A nanobody against methylenetetrahydrofolate reductase

A glutamate on a β strand, set among largely hydrophobic neighbours, was the most distinctive residue of this site on methylenetetrahydrofolate reductase from Enterobacterales. The binder was a nanobody (VHH) of 117 residues. Structures were computed, and the effect of each change was inferred from those predictions rather than measured.

Target sequence: MNGISFEINAVSENNNGVELLKSLVEFTETLNPLFYTVNTEIGMMPQAATFDTCMVLKQYTGKKIIPHIAINNKDECELDCILSRYINAGISSLFLIRGDKHIPGAEKSFNYAIDLIRYCRENFREAEIRAAIYPDFHKETVSPAEERYWIKEKAGFGIREFICQFCLNSDAISHLKQTGGHDIRIVPSLFPLVNFSFIEKFTKANGIGYPSWIRKTISDPSLVSVTDEGIALTRFFIRSALSESGRLHLFTLNNPDLLKKIFSETV

Starting nanobody: QLQLVESGGGLVQAGGSLRLSCTASGSFFTMGWFRQGPGKEREFVAYIDWLSGGTYYADSVKGRFTISRDNAKNTLYLQMNSLKSEDTAVYYCAASTGQWGAEIDVWGKGTRVTVSS

A model of the two together, with the target as the first chain:
């Protein structure tokens, strides 16, 4: 499957976690993904879980493995140690994010993702850096002009690929591409649409457009379990993103059986 | 707007059990528990990814604490067993509304747990 990258949730390093990752990657490798990302958990969660998950994944794929690295409450010494640890382990592609802005006592040397991007570019010049971007009118940005400003600032440090927060409105993706210009790739993201109540609430909470035709597609929006309708809708958005952007960043939910259902049939 | 309300704190003997609850008004991507002991920094306890159901625990609580959820009630639980004096803290519920769980948007006001010997 050309043009897809997968996001994997960090796991506990026990036998169940390792077996889950093995099963997941054994399937996703059959789809020939571009790379894997490994998220970091909420807040002050140890970066060690993300690092350990990356080390396990290296055993099962030759593809790039891209950890999330968040500022959170970390100071410069801690961030430098984390970056050094990844580089020394042969991981040189990184996804840099701000992290939690509400953690009490957080170190204020780094306040925004751009601060960490600058530090990494200056001190780890061999690293490939990706950054997050938000669709138009997302709760974290006031205007498209402000988002254009941050895209340009990050691109000034050599960022060429941005992963966009989940959005069902393809026009918001098109506007982001225009904002970033021709040298920048905006990668849409999708989590499987298998919980309609969650999706509707999530889009409302984040100020994301919610196409009305989706309600007409869903026969029972109160269901919170995997349905044929949710699978079909997920397949539609995968095909749409690949057709329009050539790229999609897909959340695995660490659920290989769900992914097998999504990719198992032509409908 | 997302709001979080904790409950279930109290006084309990060492070795005892307690269950904390956090009810959310609104939508979120992940929820978790943090705690702050006397004179200490706030620290991570456990979290759950609401969509995937994945869980993670701090080493200090693994095997003793269990995080769980009730989707219908929009409620997060923390079952705390084999409590130790070191578990004495104010326990905070936290949530992220973004899809990358490192962005905590909302904190509860906290519920106090005191473990006596």
């Amino acid at each position: 499957m050309n043009g897809i990258s997968f996001e994997i949730n960090a796991v506990s390093e026990n036998n169940n976690g390792v077996e889950l990752l093995k099963s997941l990657v054994e399937f996703t490798e059959t789809l020939n993904p571009l790379f894997y990302t490994v998220n970091t958990e909420i807040g002050m969660m140890p970066q060690a879980a993300t690092f350990d998950t990356c080390m396990v994944l290296k055993q099962y794929t030759g593809k790039k493995i891209i950890p999330h690295i968040a500022i959170n409450n970390k100071d410069e010494c801690e961030l430098d140690c984390i970056l050094s640890r990844y580089i020394n382990a042969g991981i040189s592609s990184l996804f840099l994010i701000r992290g939690d802005k509400h953690i009490p006592g957080a170190e204020k040397s780094f306040n925004y993702a751009i601060d960490l991007i600058r530090y990494c570019r200056e001190n780890f010049r061999e690293a490939e850096i990706r950054a997050a971007i938000y669709p138009d009118f997302h709760k974290e940005t006031v205007s498209p002009a402000e988002e254009r400003y941050w895209i340009k600032e990050k691109a000034g440090f050599g960022i060429r690929e941005f992963i966009c927060q989940f959005c069902l409105n393809s026009d918001a993706i098109s506007h982001l591409k225009q904002t970033g210009g021709h040298d920048i790739r905006i990668v849409p993201s999708l989590f499987p649409l298998v919980n309609f109540s969650f999706i509707e609430k999530f889009t409302k909470a984040n100020g994301i457009g919610y196409p009305s035709w989706i309600r007409k597609t869903i026969s029972d929006p109160s269901l919170v379990s995997v349905t044929d309708e949710g699978i079909a809708l997920t397949r539609f958005f995968i095909r749409s993103a690949l057709s329009e952007s050539g790229r999609l960043h897909l959340f695995t939910l660490n659920n290989p059986d769900l992914l097998k259902k999504i990719f198992s049939e032509t409908v | 707007q997302l709001q979080l309300v904790e409950s279930g704190g109290g006084l309990v003997q060492a070795g005892g059990s307690l269950r904390l609850s956090c009810t959310a008004s609104g939508s979120f991507f992940t929820m978790g528990w943090f705690r702050q002991g006397p004179g200490k920094e706030r620290e991570f306890v456990a979290y759950i990814d609401w969509l995937s159901g994945g869980t993670y625990y701090a080493d200090s609580v693994k095997g003793r604490f269990t995080i769980s959820r009730d989707n219908a009630k929009n409620t997060l639980y923390l079952q705390m067993n084999s409590l130790k004096s070191e578990d004495t803290a104010v326990y905070y519920c936290a949530a992220s509304t973004g899809q990358w769980g490192a962005e905590i948007d909302v904190w509860g006001k906290g519920t106090r747990v005191t473990v006596s010997s």

Residues were numbered sequentially along each chain, not by an antibody scheme. In the starting model that glutamate, target E7, hydrogen-bonded to binder W100 in a pocket lined by target H68, F95, A132, I163 and Q165. Binder F29 and L51 lay against an aromatic patch around target F191 and F198, and several other binder residues met the target loop from E41 to M45. Each step began from the working design, the best one up to that point.

Step 1 changed W to F at binder position 100 and I to F at position 104. After these changes, the nanobody was predicted to bind far more loosely. Binder W100 had occupied the pocket, while I104 had rested on target I42, G43 and D100. The variant could not be placed reliably, so there were no new contacts to compare and neither change could be blamed alone. Both were dropped.

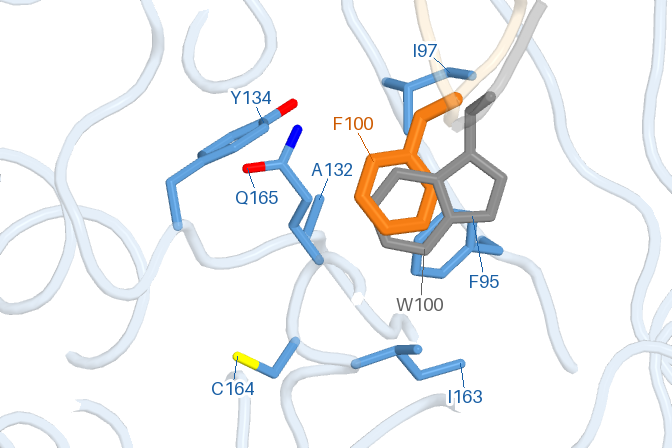
W to F at position 100, with the old side chain gray, the new one orange and target residues, including F95, Y134 and I163, blue. Here and below, any dashes link polar atoms that lie close in one sampled model; a bond that most other predictions lack is treated as absent in the text.

Step 2 paired W to F at position 100 with A to D at position 102. Predicted affinity declined from that of the working design. Binder F100 stayed among target F95, A132 and I163 and bonded to H68 through its backbone, but with no ring NH it lost the bond to E7. Binder D102 leaned on target G99, giving up the alanine's backbone bond to target D100. Either loss could have mattered, and the pair was not kept.

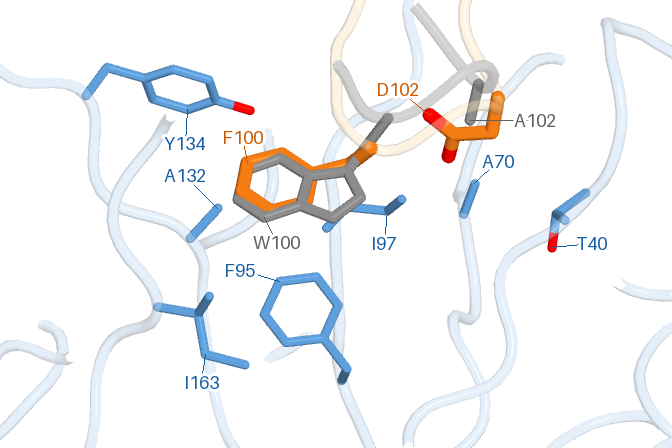
W to F at position 100 and A to D at position 102, with target residues including T40, A70, F95 and I97.

Step 3 changed L to K at position 51. Relative to the working design, this made the modelled interaction far weaker. The leucine had nestled against target F191, F198 and L253, and the lysine variant had no dependable binding arrangement. Burying a charge in so greasy a patch was probably too costly. The leucine stayed.

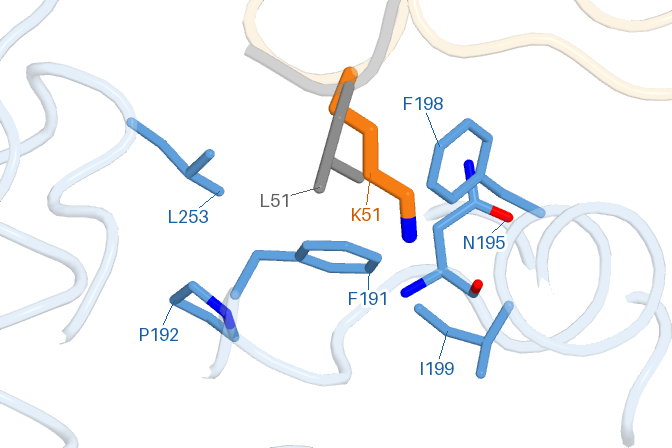
L to K at position 51, laid onto the earlier design's pose, with target residues including F191, F198 and L253.

Step 4 changed F to W at position 29. Owing to this change, the predicted complex strengthened. The tryptophan touched the same target rings as the phenylalanine, F191, F198, F202 and F251, so its broader surface may simply have filled the aromatic patch better. Elsewhere, binder Y56 lost contact with target E41. W29 entered the working design.

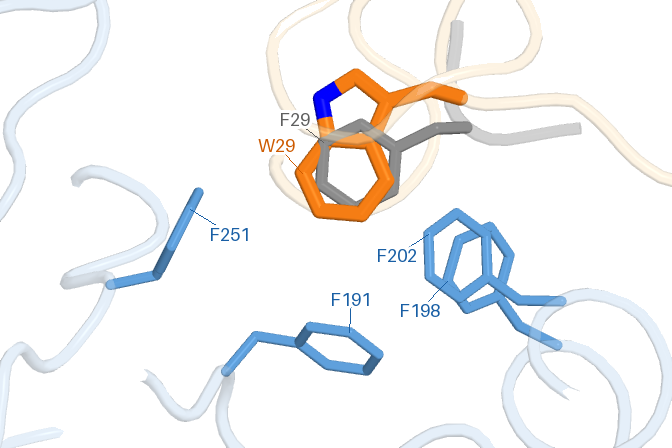
F to W at position 29, with target F191, F198, F202 and F251.

Step 5 changed T to N at position 97 and Q to L at position 99. Afterwards the nanobody was expected to bind much more loosely. In the working design, binder T97 had hydrogen-bonded to target K139, and binder Q99 to target S189 and the backbone of F166. Leucine's side chain could make neither of the glutamine's bonds, a plausible cause, but the changes came together and the variant's placement was too uncertain to read. Neither was carried forward.

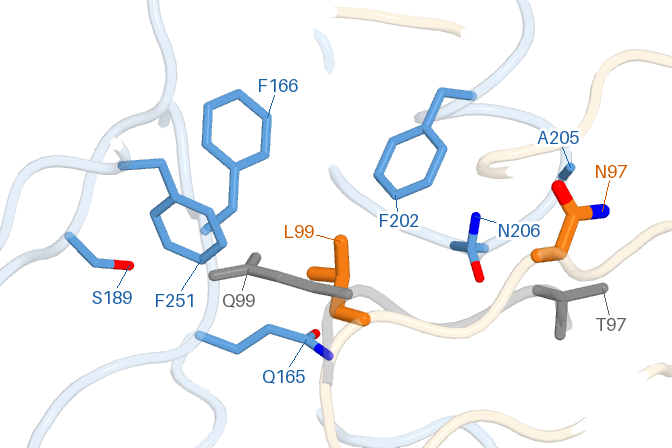
Q to L at position 99 and T to N at position 97, with target residues including Q165, F166, S189 and N206.

Step 6 changed F to T at position 28. Computed affinity showed no real departure from the working design. Both side chains only grazed target F198, which suggested that the ring contributed little to the interface. A few contacts shifted elsewhere without net benefit, and F28 remained.

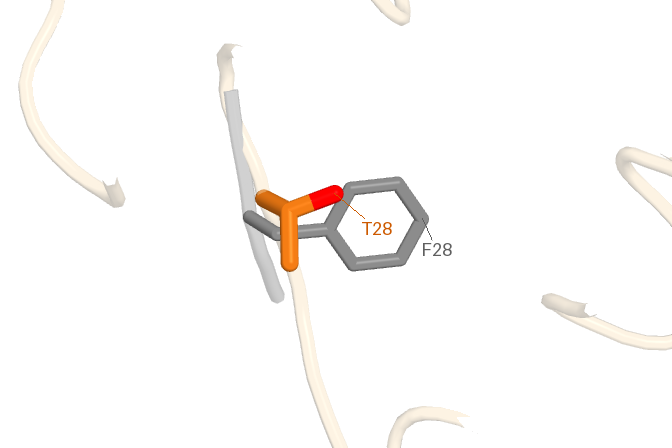
F to T at position 28, with no target residue near enough to be drawn.

Step 7 changed Q to N at position 99. Compared with the working design, the predicted interaction was weaker. The glutamine had lain along target Q165, F166 and F251 while bonding to S189 and the F166 backbone. The asparagine managed only a hydrogen bond to target Q165, and binder S52 also lost its bond to target N9. The same amide on a side chain one carbon shorter apparently could not reach the original partners. Q99 was retained.

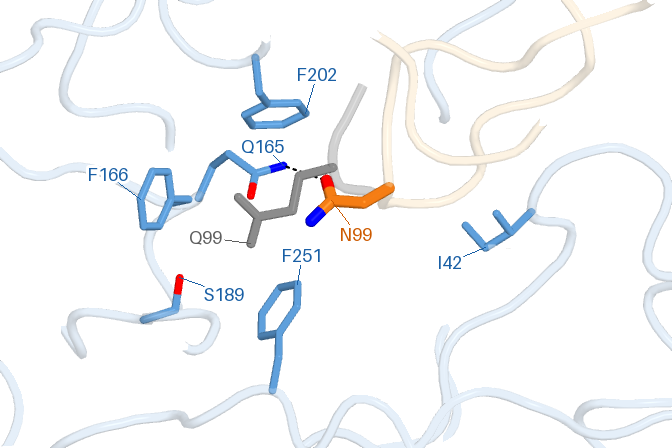
Q to N at position 99, with target residues including Q165, F166, S189 and F251.

Step 8 changed Y to D at position 56, and the modelled complex weakened as a result. The tyrosine had covered target A10 and V11 and bonded to the A10 backbone. The aspartate bonded to target S12 instead, while binder S27 and S52 lost hydrogen bonds of their own. A small charged group seemed a poor substitute for the ring's packing, and the change was dropped.

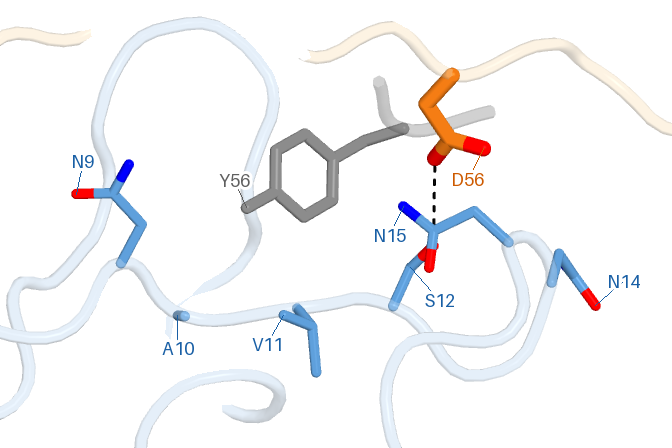
Y to D at position 56, with target residues including N9, A10, V11 and S12.

Step 9 changed T to K at position 30 and E to S at position 103. After both, the nanobody was predicted to bind tighter. Where the threonine had touched only target I42, the longer lysine also lay against E41 and bonded to the T40 backbone, bringing a positive charge to an acidic spot. The glutamate had merely brushed target G43, N72 and K101, whereas the serine settled against target D100. The gain came although binder W100 lost its bond to target E7, and it could not be assigned to either change alone. Both joined the working design.

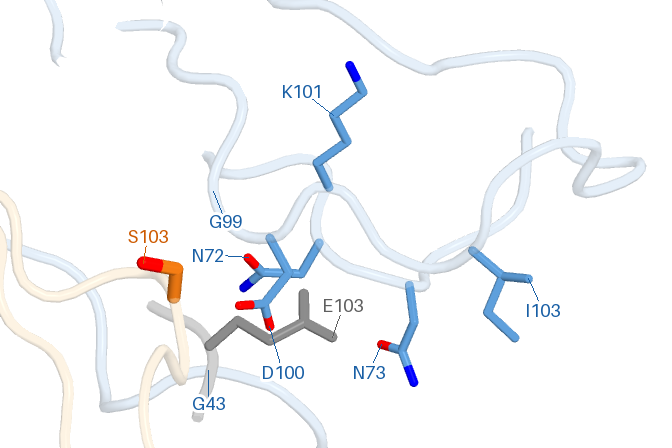
E to S at position 103, with target residues including G43, N72, D100 and K101.

Step 10 changed W to F at both positions 29 and 100. Predicted affinity fell far below that of the working design. Binder F29 kept target F191, F198 and F202 but no longer reached F251. Binder F100 lost target E7, H68, I97 and F251 and picked up Y134, C164 and Q165. The smaller rings probably filled their sites less well, though their shares of the loss were not separated. Both tryptophans stayed.

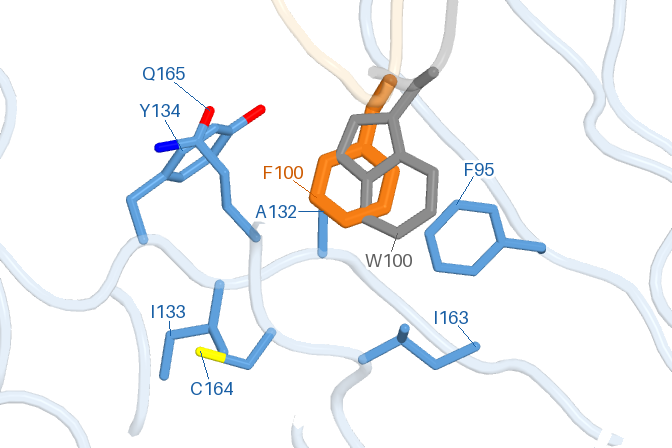
W to F at position 100, with target residues including F95, A132, Y134 and I163.

Step 11 changed I to Y at position 104. Relative to the working design, this left the computed interaction much weaker. The isoleucine had fitted against target I42, G43 and M44, with its backbone bonded to target D100. The tyrosine kept only I42 and G43, and binder K30 lost its bond to target T40. The bulky ring may have disturbed the fit along this loop. I104 was kept.

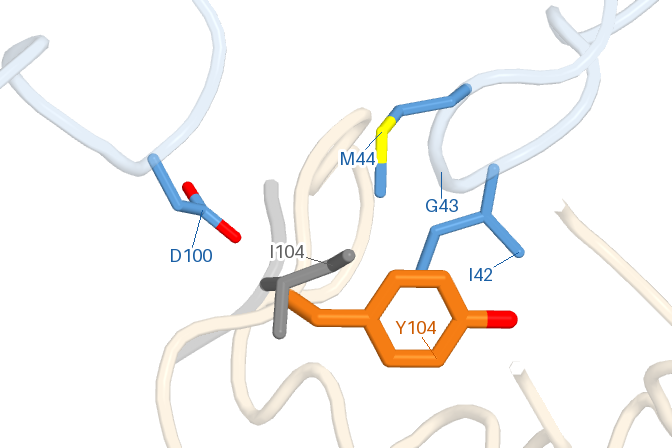
I to Y at position 104, with target I42, G43, M44 and D100.

Step 12 changed W to F at position 100 alone. Owing to that single change, the predicted complex weakened greatly. The phenylalanine still touched target F95, A132, I163 and F251 and added C164 and Q165, but lost E7, H68 and I97. Because the tryptophan had no hydrogen bond to E7 in this working design, its size and shape were the likelier source of its advantage. W100 remained.

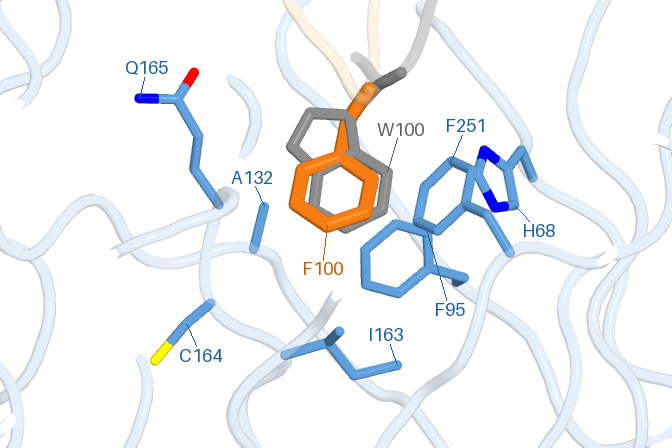
W to F at position 100, with target residues including H68, F95, I163 and F251.

Step 13 changed Y to N at position 56, after which the nanobody was expected to bind more loosely. The tyrosine had by then been resting on target V11, S12 and A49, and the asparagine offered only a hydrogen bond to S12. Since the neutral amide fared like the earlier aspartate, lost ring packing explained the two results better than charge did. Y56 stayed.

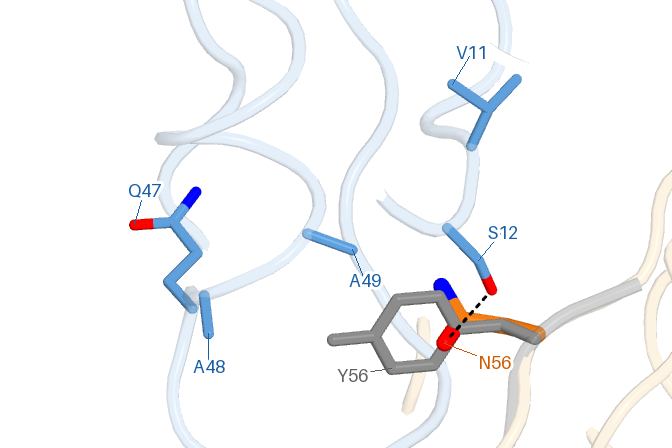
Y to N at position 56, with target residues including V11, S12 and A49.

Step 14 changed S to D at position 103. Modelled affinity was about level with the working design. The aspartate kept the serine's contact with target D100, bonded to its backbone and also touched target N72 and G99, while binder I104 lost target M44. The extra contacts brought no gain, but a negative charge here appeared tolerable. S103 was retained.

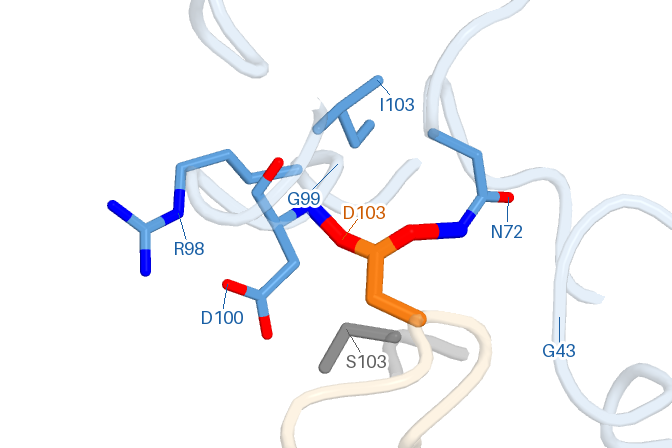
S to D at position 103, with target residues including N72, G99 and D100.

Step 15 changed G to D at position 98. Relative to the working design, this made the predicted interaction stronger. The glycine had only skimmed target F202 and N206, whereas the aspartate hydrogen-bonded to N206 through its own backbone. The benefit may therefore have come from steadying the binder loop, with a less flexible residue in place of glycine, more than from the acid group. D98 was carried forward.

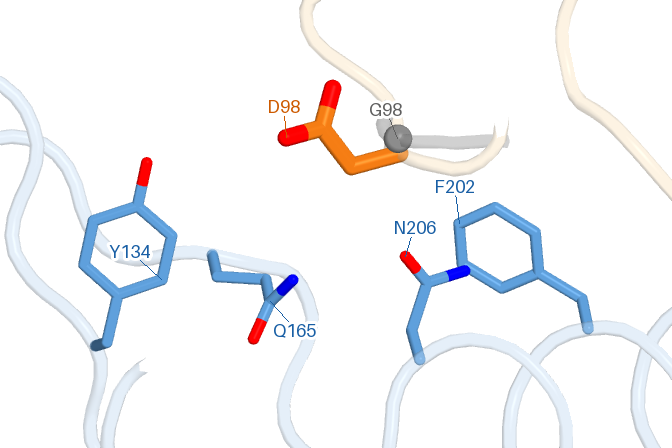
G to D at position 98, with target Y134, Q165, F202 and N206.

The best design overall came from step 15 and was predicted to bind far better than the start. It carried F to W at position 29, T to K at position 30, G to D at position 98 and E to S at position 103.

Final nanobody: QLQLVESGGGLVQAGGSLRLSCTASGSFWKMGWFRQGPGKEREFVAYIDWLSGGTYYADSVKGRFTISRDNAKNTLYLQMNSLKSEDTAVYYCAASTDQWGASIDVWGKGTRVTVSS

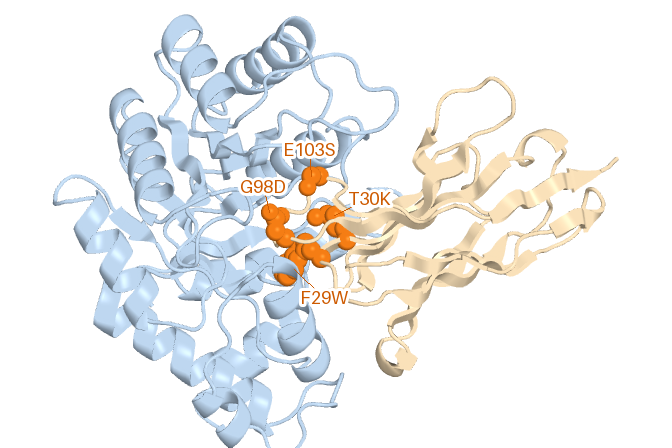
The whole final complex, with the target pale blue, the binder pale orange and the side chains that differ from the start as orange spheres.

Taken together, the predictions favored large rings at the centre of the interface: tryptophan at binder position 100 for the pocket around target H68, F95 and I163, and tryptophan at 29, alongside leucine at 51, for the phenylalanine patch. Around these they favored glutamine at 99, long enough to reach target S189 and F166, isoleucine at 104 against the target loop bearing I42, and tyrosine at 56 over target V11. Aspartate at 98 was preferred to glycine, and lysine at 30 and serine at 103 were favored as a pair, although 103 also accepted aspartate and 28 accepted threonine. The changes to avoid, on these predictions, were a positive charge at 51, a smaller ring at 100, an aromatic side chain at 104, a small polar one at 56, and a shorter or possibly a nonpolar one at 99.